Engineer: The target is maleate isomerase from Actinomycetes: MRTLRIGLLYPTRDCGEDDFLAFARLLDPEITVRFAYTEWGESVNRLPELDARGKLDALREVGEPGRLTAAAGQLAGFEPQVVSWACTSCSFLWGLDGARHQATVLSELLGIPASSTSLAFAAAARALGVTRIGLGSVYGTEVTAAFVDFLAAAGVSTVHHVAMDASSDRELATWDRARLLDLVADGDAADAEAVLVPETALHTADLIDEFETLAGKPVLTATQVTLWHALRLLGRTPRGAGTGTLFSAG

The starting design is a 69-residue minibinder: MSAEELLFSPEFLEVVENPEFAEEHPLVARIARGVLAAAREAEEKGKPPGMSREGARELVREVLRRARR

In silico complex, binder last:
Amino acid sequence: MRTLRIGLLYPTRDCGEDDFLAFARLLDPEITVRFAYTEWGESVNRLPELDARGKLDALREVGEPGRLTAAAGQLAGFEPQVVSWACTSCSFLWGLDGARHQATVLSELLGIPASSTSLAFAAAARALGVTRIGLGSVYGTEVTAAFVDFLAAAGVSTVHHVAMDASSDRELATWDRARLLDLVADGDAADAEAVLVPETALHTADLIDEFETLAGKPVLTATQVTLWHALRLLGRTPRGAGTGTLFSAG
Amino acid sequence: MSAEELLFSPEFLEVVENPEFAEEHPLVARIARGVLAAAREAEEKGKPPGMSREGARELVREVLRRARR
Repeated sequence: MRTLRIGLLYPTRDCGEDDFLAFARLLDPEITVRFAYTEWGESVNRLPELDARGKLDALREVGEPGRLTAAAGQLAGFEPQVVSWACTSCSFLWGLDGARHQATVLSELLGIPASSTSLAFAAAARALGVTRIGLGSVYGTEVTAAFVDFLAAAGVSTVHHVAMDASSDRELATWDRARLLDLVADGDAADAEAVLVPETALHTADLIDEFETLAGKPVLTATQVTLWHALRLLGRTPRGAGTGTLFSAG
Repeated sequence: MSAEELLFSPEFLEVVENPEFAEEHPLVARIARGVLAAAREAEEKGKPPGMSREGARELVREVLRRARR
């Protein structure tokens, strides 16, 4: 029995790793996930104190190709078959071409296919054949606008969104079920074909069926799409109950 | 030792820059060389190498382990 090895570059220790592992446990055949961590710039410690532009610059800095290259060195002994930059904002803030460049840097370094959470959202929308979505964003207005623009560049129109002023990934990692259901509901709209919920710190792995029941349509989460796209790049179709419409569509 | 001290250590550099190591361990050598290039670029800009101390230790350990075989 072959075990698929997925490497994930991740920006914040002890935030969403358990959600990725919980999602992976839903899948058969088994997959193995290994995390490699990027270094944050000094600006990240001052995010609450920064104005809107400063926050954007700090988040972009985390996704600099050199930082991704350095983090990927942690995977040398794991020998992953695919790698993903498991960050939404630190990918989409680079735009569609920048996100593709981030993936190219990783694939050329490691000699394997590469993706990111933002590229995975775009690929998932294409796989479902959806072009109009509702967005349940925990990011502030400017960061949310950047994701809307990223999706539009990929041919996905955001017909409705909410934005928030969430303070940190660690706080977001503590959100309970009720809060997450509210986020999905707030992001939904009658003319949306799917609801997207970015941010890998959110613990969504065991809630996807409930989200889809609430919305009456596909709901795409950051953890879900990240693992889905990595597996798709390997040409593999692990399955599992509770993984949402995306995994059934193939 | 800091990530910078580990990555620029003579022991690590001697192995990573050895063509015979790259011939025997092409993937690990490519990864290590890519990390070094990124670290040198960061140093030129007056910035840290973009890798944690623990991450640098693991890479150096893996490279040196393979070189001893």

Where does it sit?

Analyst: On a mostly helical patch around target G66 to G77 and E108 to L110, bordered by loop residues E39 and E79. The binder presents its fourth and fifth helices and the loop between them. All structures and binding effects here are predictions and may be mistaken.

Engineer: Take binder substitutions A38S/K47N/G50V/E58Q. A38 rests against target G66 and T69, while K47, G50 and E58 only graze the surface.

Analyst: The mutant scores below the starting design and cannot be placed reliably. A polar serine or a bulkier loop valine may fit poorly, but their effects are not separable.

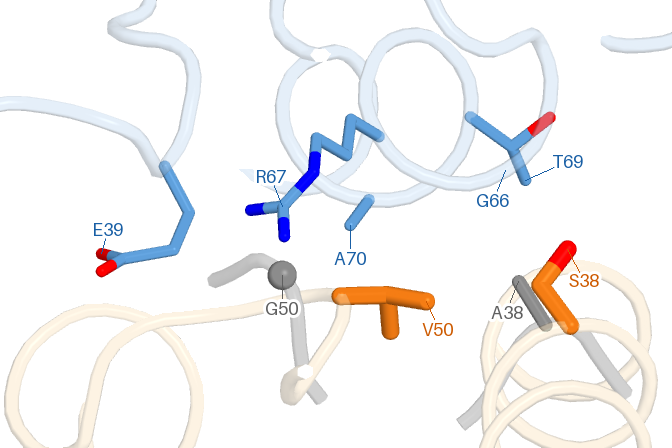
G50V and A38S near target E39, G66, R67, T69 and A70, with old side chains gray, new ones orange and target residues blue. Here and below, any dashes link polar atoms that lie close in one sampled model; the text goes by what most predictions agree on, which may be fewer bonds.

Engineer: What about A42M/K47R? A42, on helix 4, has no stable partner, and loop residue K47 brushes target E61.

Analyst: This scores far above the start and becomes the parent sequence. M42 lies against target G66 and R67, and R47 forms salt bridges with target E61 and E64. Added packing, charge pairing or both could explain the gain.

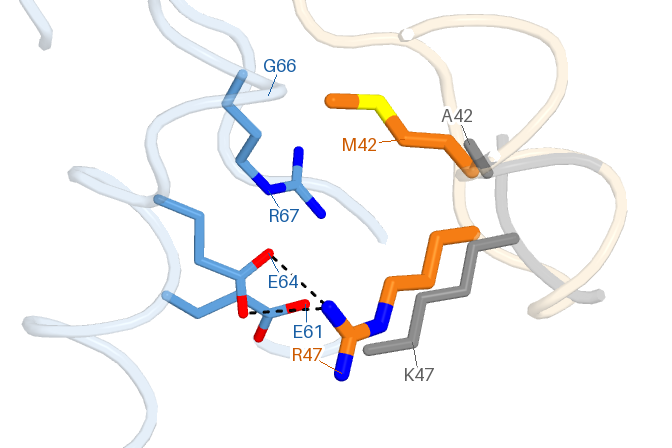
K47R and A42M with target E61, E64, G66 and R67.

Engineer: And M51E? That loop methionine covers target A70, G73 and Q74.

Analyst: It scores about level with the parent sequence, which is kept. E51 only skims target E39, and the binder loses R47's bridge to target E61 and S52's backbone hydrogen bond to target E39. The contacts don't explain why this costs so little.

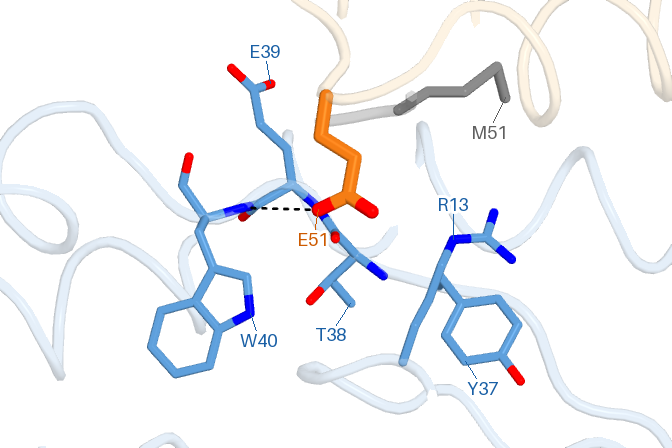
M51E near target Y37, E39 and W40, with the old binder laid onto the new pose.

Engineer: V35I changes a helix 4 valine that sits against target A70.

Analyst: That lands far below the parent sequence, with no dependable binding arrangement. The substitution adds just one carbon, which suggests little spare room where these helices meet.

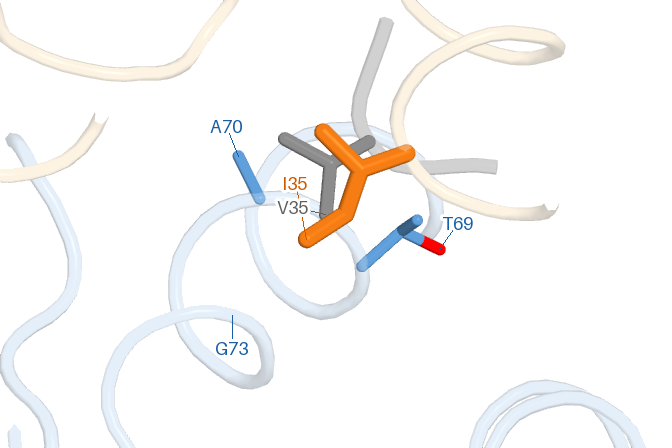
V35I beside target T69, A70 and G73.

Engineer: How does I31Y/P49R/S52T/E62I fare? I31 contacts target A76 and L110, P49 grazes target E39 and R67, S52's backbone bonds to target E39, and E62 meets target A76 and G77.

Analyst: Far below the parent sequence, and its placement is uncertain. Tyrosine may be too large for the nonpolar patch, or losing proline may loosen the loop.

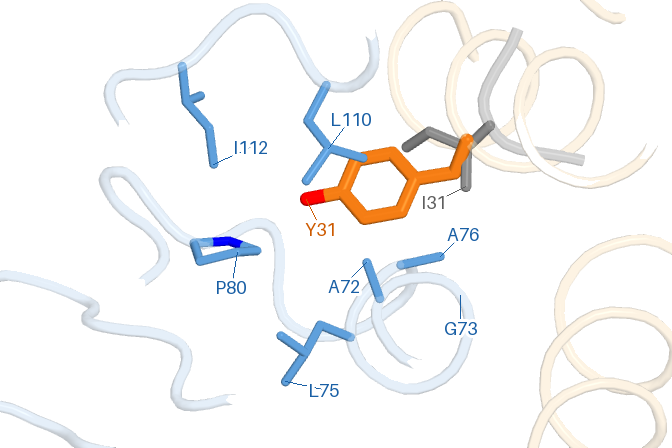
I31Y among target G73, A76, P80 and L110.

Engineer: Consider M51I, again replacing the methionine over target A70, G73 and Q74.

Analyst: The mutant scores far above the parent sequence and takes its place. I51 keeps target A70 and Q74, though S52's hydrogen bond to target E39 disappears. A stiffer, branched side chain may settle more easily, but the contacts alone don't account for the gain.

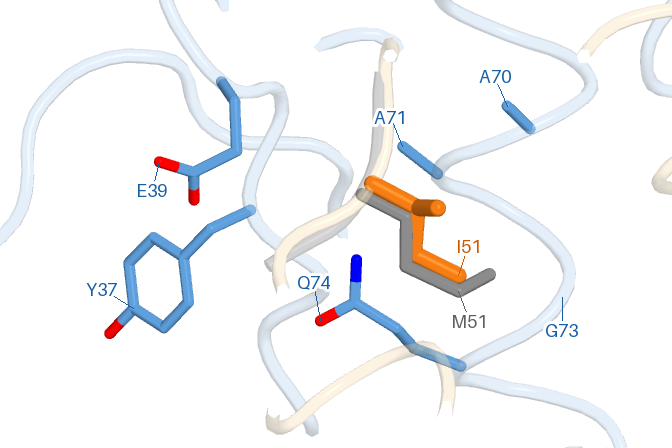
M51I with target A70, G73 and Q74.

Engineer: What of R30W/I31M/V35A/I51Y? R30 hydrogen-bonds to the backbone of target E108 and L109. I31 touches target A76 and L110, V35 target A70, and I51 target A70 and Q74.

Analyst: Together they score far below the parent sequence, without a credible complex. Removing arginine's hydrogen bonds while resizing the nonpolar side chains probably disturbs too much of the interface.

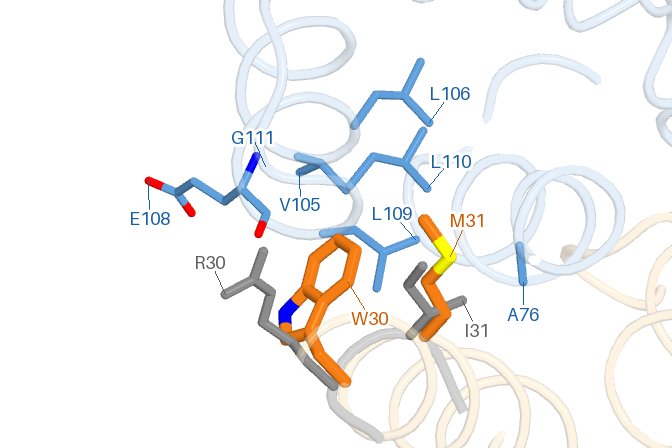
R30W and I31M near target A76, E108, L109 and L110, with the mutant laid onto the earlier pose.

Engineer: And G55N/E58A? Both positions are on helix 5, in faint contact with target Q74.

Analyst: This pair falls far below the parent sequence and finds no reliable fit. Such light contacts don't explain it, though position 55 may lack room for a side chain.

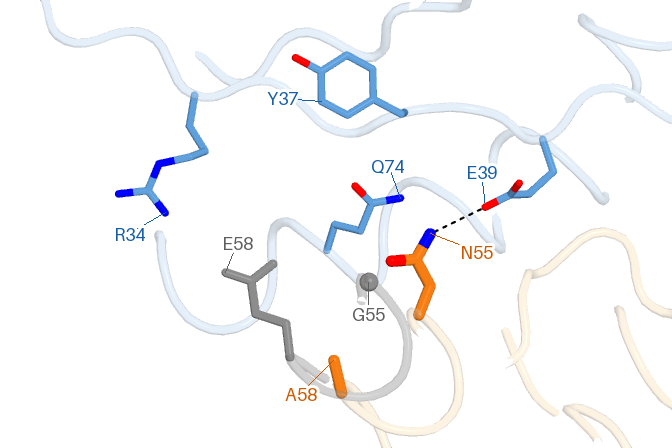
G55N and E58A near target R34, Y37, E39 and Q74.

Engineer: Take V35G/R47N/E58Q/R66Y. V35 meets target A70, R47 pairs with target E61 and E64, E58 brushes target Q74, and binder R66 pairs with target E79.

Analyst: It scores far below the parent sequence. G35 and Q58 make only glancing contacts, and N47 has no steady partner. Y66 lies against target G77 and E79 and hydrogen-bonds to both, but that apparently cannot offset the lost salt bridges and packing.

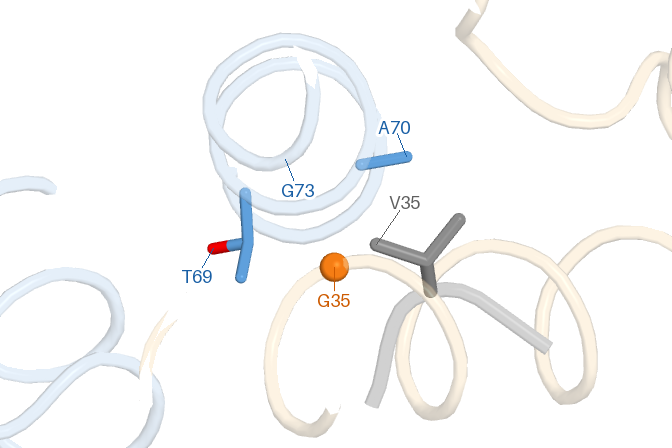
V35G opposite target T69, A70 and G73.

Engineer: How about L59T/E62Y, on helix 5? L59 leans on target G73, and E62 on target G77.

Analyst: The result is below the parent sequence. T59 hydrogen-bonds to the backbone of target G73 and Q74, Y62 covers target A76 and G77, and binder K45 gains a bridge to target E64. However, L27 leaves target L110 and R66 loses target E79, which may outweigh those additions.

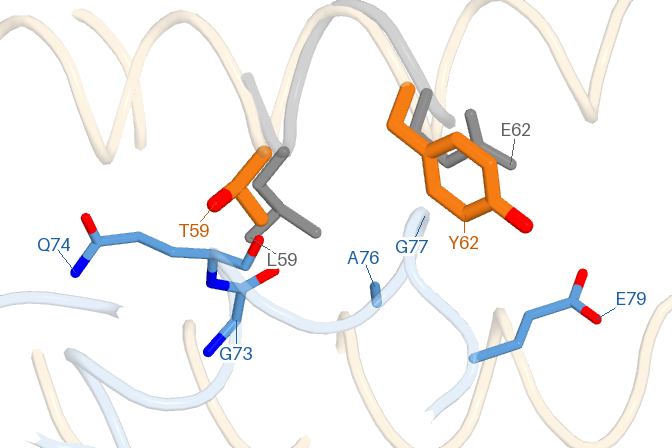
E62Y and L59T with target G73, Q74, A76, G77 and E79.

Engineer: What happens with E14A/L27R/G50A/I51M? E14, on helix 2, has no steady contact. L27 touches target L110, G50 skims the surface around target E39 and R67, and I51 meets target A70 and Q74.

Analyst: This mutant scores above the parent sequence, and all its substitutions carry forward. R27 rests against target E79, M51 keeps target A70, A50 touches only lightly, and A14 remains unengaged. Binder I31 now also reaches target G73 and L109, and V35 takes over target T69 from A38. Helix 4 may be better seated, perhaps helped by a positive charge near target E79, but no single substitution can be credited.

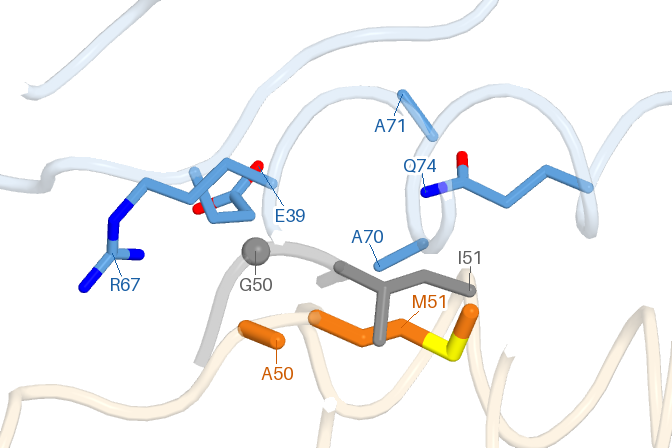
I51M and G50A near target E39, R67, A70 and Q74.

Engineer: And I31F/G55D? I31 now nestles among target G73, A76, L109 and L110, while G55 grazes target Q74.

Analyst: That scores far below the parent sequence, and the binder docks differently. F31 lies around target R126, V130 and G155, and D55 pairs with target R100. The original site probably cannot accommodate one or both larger residues.

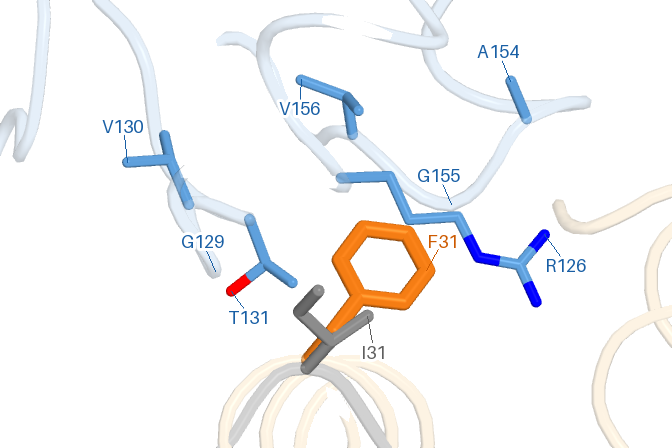
I31F near target R126, V130, T131 and G155, with the old binder laid onto the new pose.

Engineer: Consider I31V/V35A/L59K/R66M. I31 fills that same patch, V35 contacts target T69 and A70, L59 brushes target G73 and A76, and R66 bridges to target E79.

Analyst: It comes out far below the parent sequence, with no trustworthy placement. Smaller side chains at 31 and 35 may leave gaps, and methionine cannot form the salt bridge.

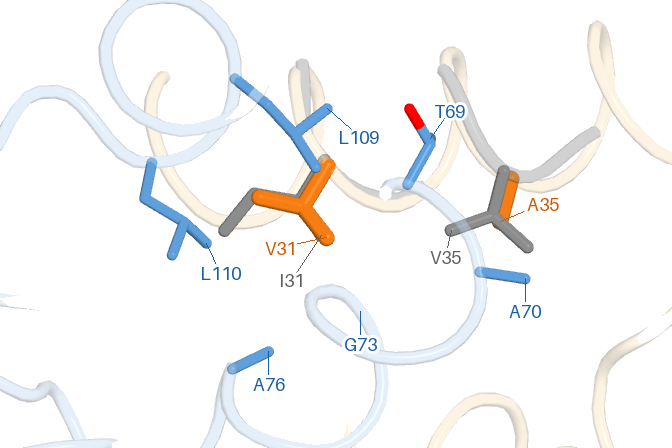
I31V and V35A near target T69, A70, A76 and L110, with the mutant laid onto the earlier pose.

Engineer: What about R30L alone? The arginine bonds to the backbone of target E108 and L109.

Analyst: Leucine puts the design far below the parent sequence, and no convincing complex emerges. Its side chain cannot donate hydrogen bonds to backbone carbonyls, so an anchor is likely lost.

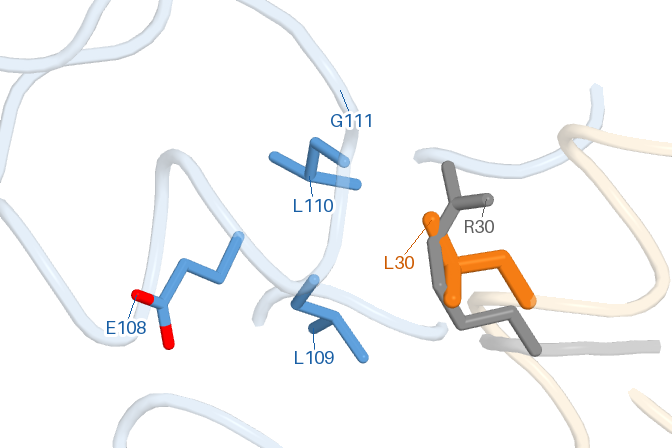
R30L beside target E108, L109, L110 and G111.

Engineer: And I31M, replacing the isoleucine against target G73, A76, L109 and L110?

Analyst: This one scores below the parent sequence. M31 keeps all but target L109, which R30 now leans on, and V35 loses target A70. Both residues are nonpolar, so isoleucine's branched shape seems to matter.

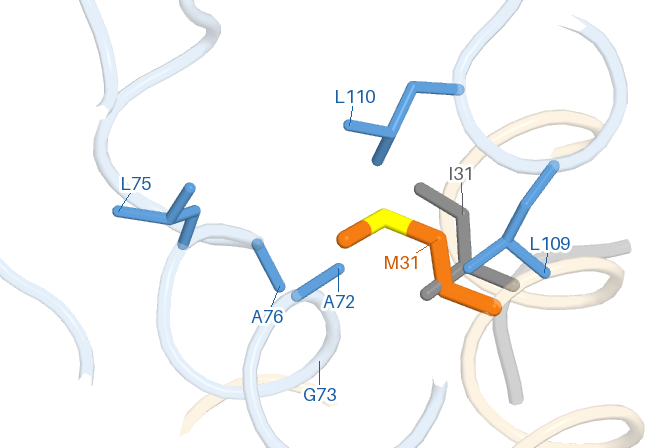
I31M among target G73, A76, L109 and L110.

Engineer: How does R27D/V35L/R47A/M51S do? R27 touches target E79, V35 target T69 and A70, and M51 target A70. R47 pairs with target E64, close to the like-charged target R67.

Analyst: It scores far below the parent sequence, and its position is unresolved. Aspartate may repel target E79 and leucine may crowd the helices, while alanine and serine give up charge pairing and nonpolar bulk. Any of these could contribute.

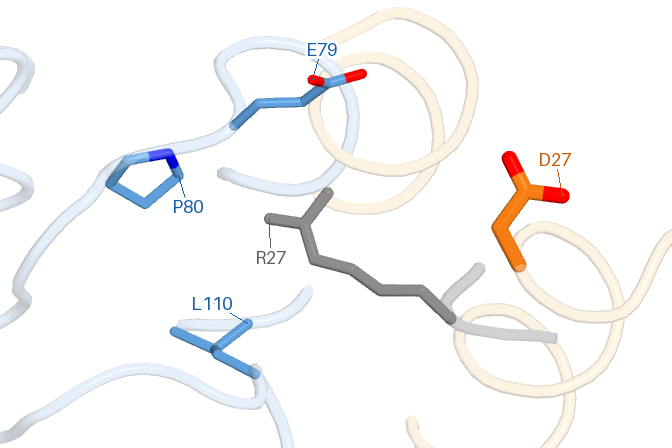
R27D near target E79, P80 and L110, with the mutant laid onto the earlier pose.

Engineer: Which design is best overall?

Analyst: The one carrying E14A/L27R/A42M/K47R/G50A, with position 51 back to methionine. It scores far above the start, with a confidently predicted interface: MSAEELLFSPEFLAVVENPEFAEEHPRVARIARGVLAAAREMEEKGRPPAMSREGARELVREVLRRARR

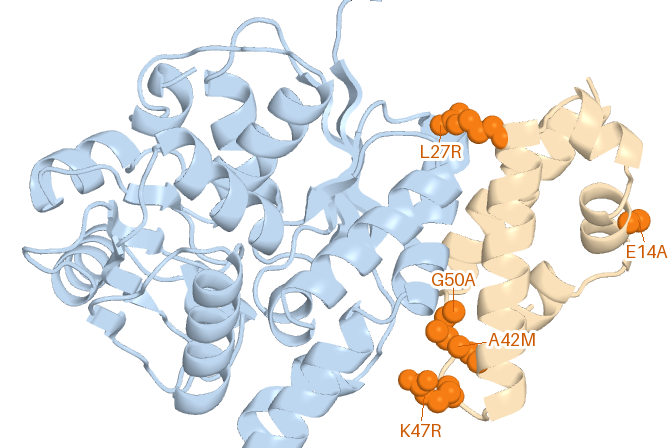
The final complex, with the target pale blue, the binder pale orange and side chains that differ from the start as orange spheres.

Engineer: So what does this target want from a binder?

Analyst: The predictions favor closely sized nonpolar side chains along helix 4, facing a surface rich in glycine and alanine. That means isoleucine at 31 against target G73, A76, L109 and L110, valine at 35 over target T69 and A70, and alanine at 38 and methionine at 42 near target G66. Around them, they favor arginines: at 30 for the backbone of target E108 and L109, at 47 for target E64, and at 27 and 66 for target E79. Of these arginines, only R30 is tested alone.

In the loop, binder P48 and P49 hydrogen-bond through their backbones to target R67. Position 51 covers target A70, and isoleucine scores far above methionine in the direct comparison, although the best design has methionine.

The predictions argue against enlarging V35, reshaping I31 or removing R30's hydrogen bonds and, less certainly, against adding a side chain at G55 or trading away the salt bridges.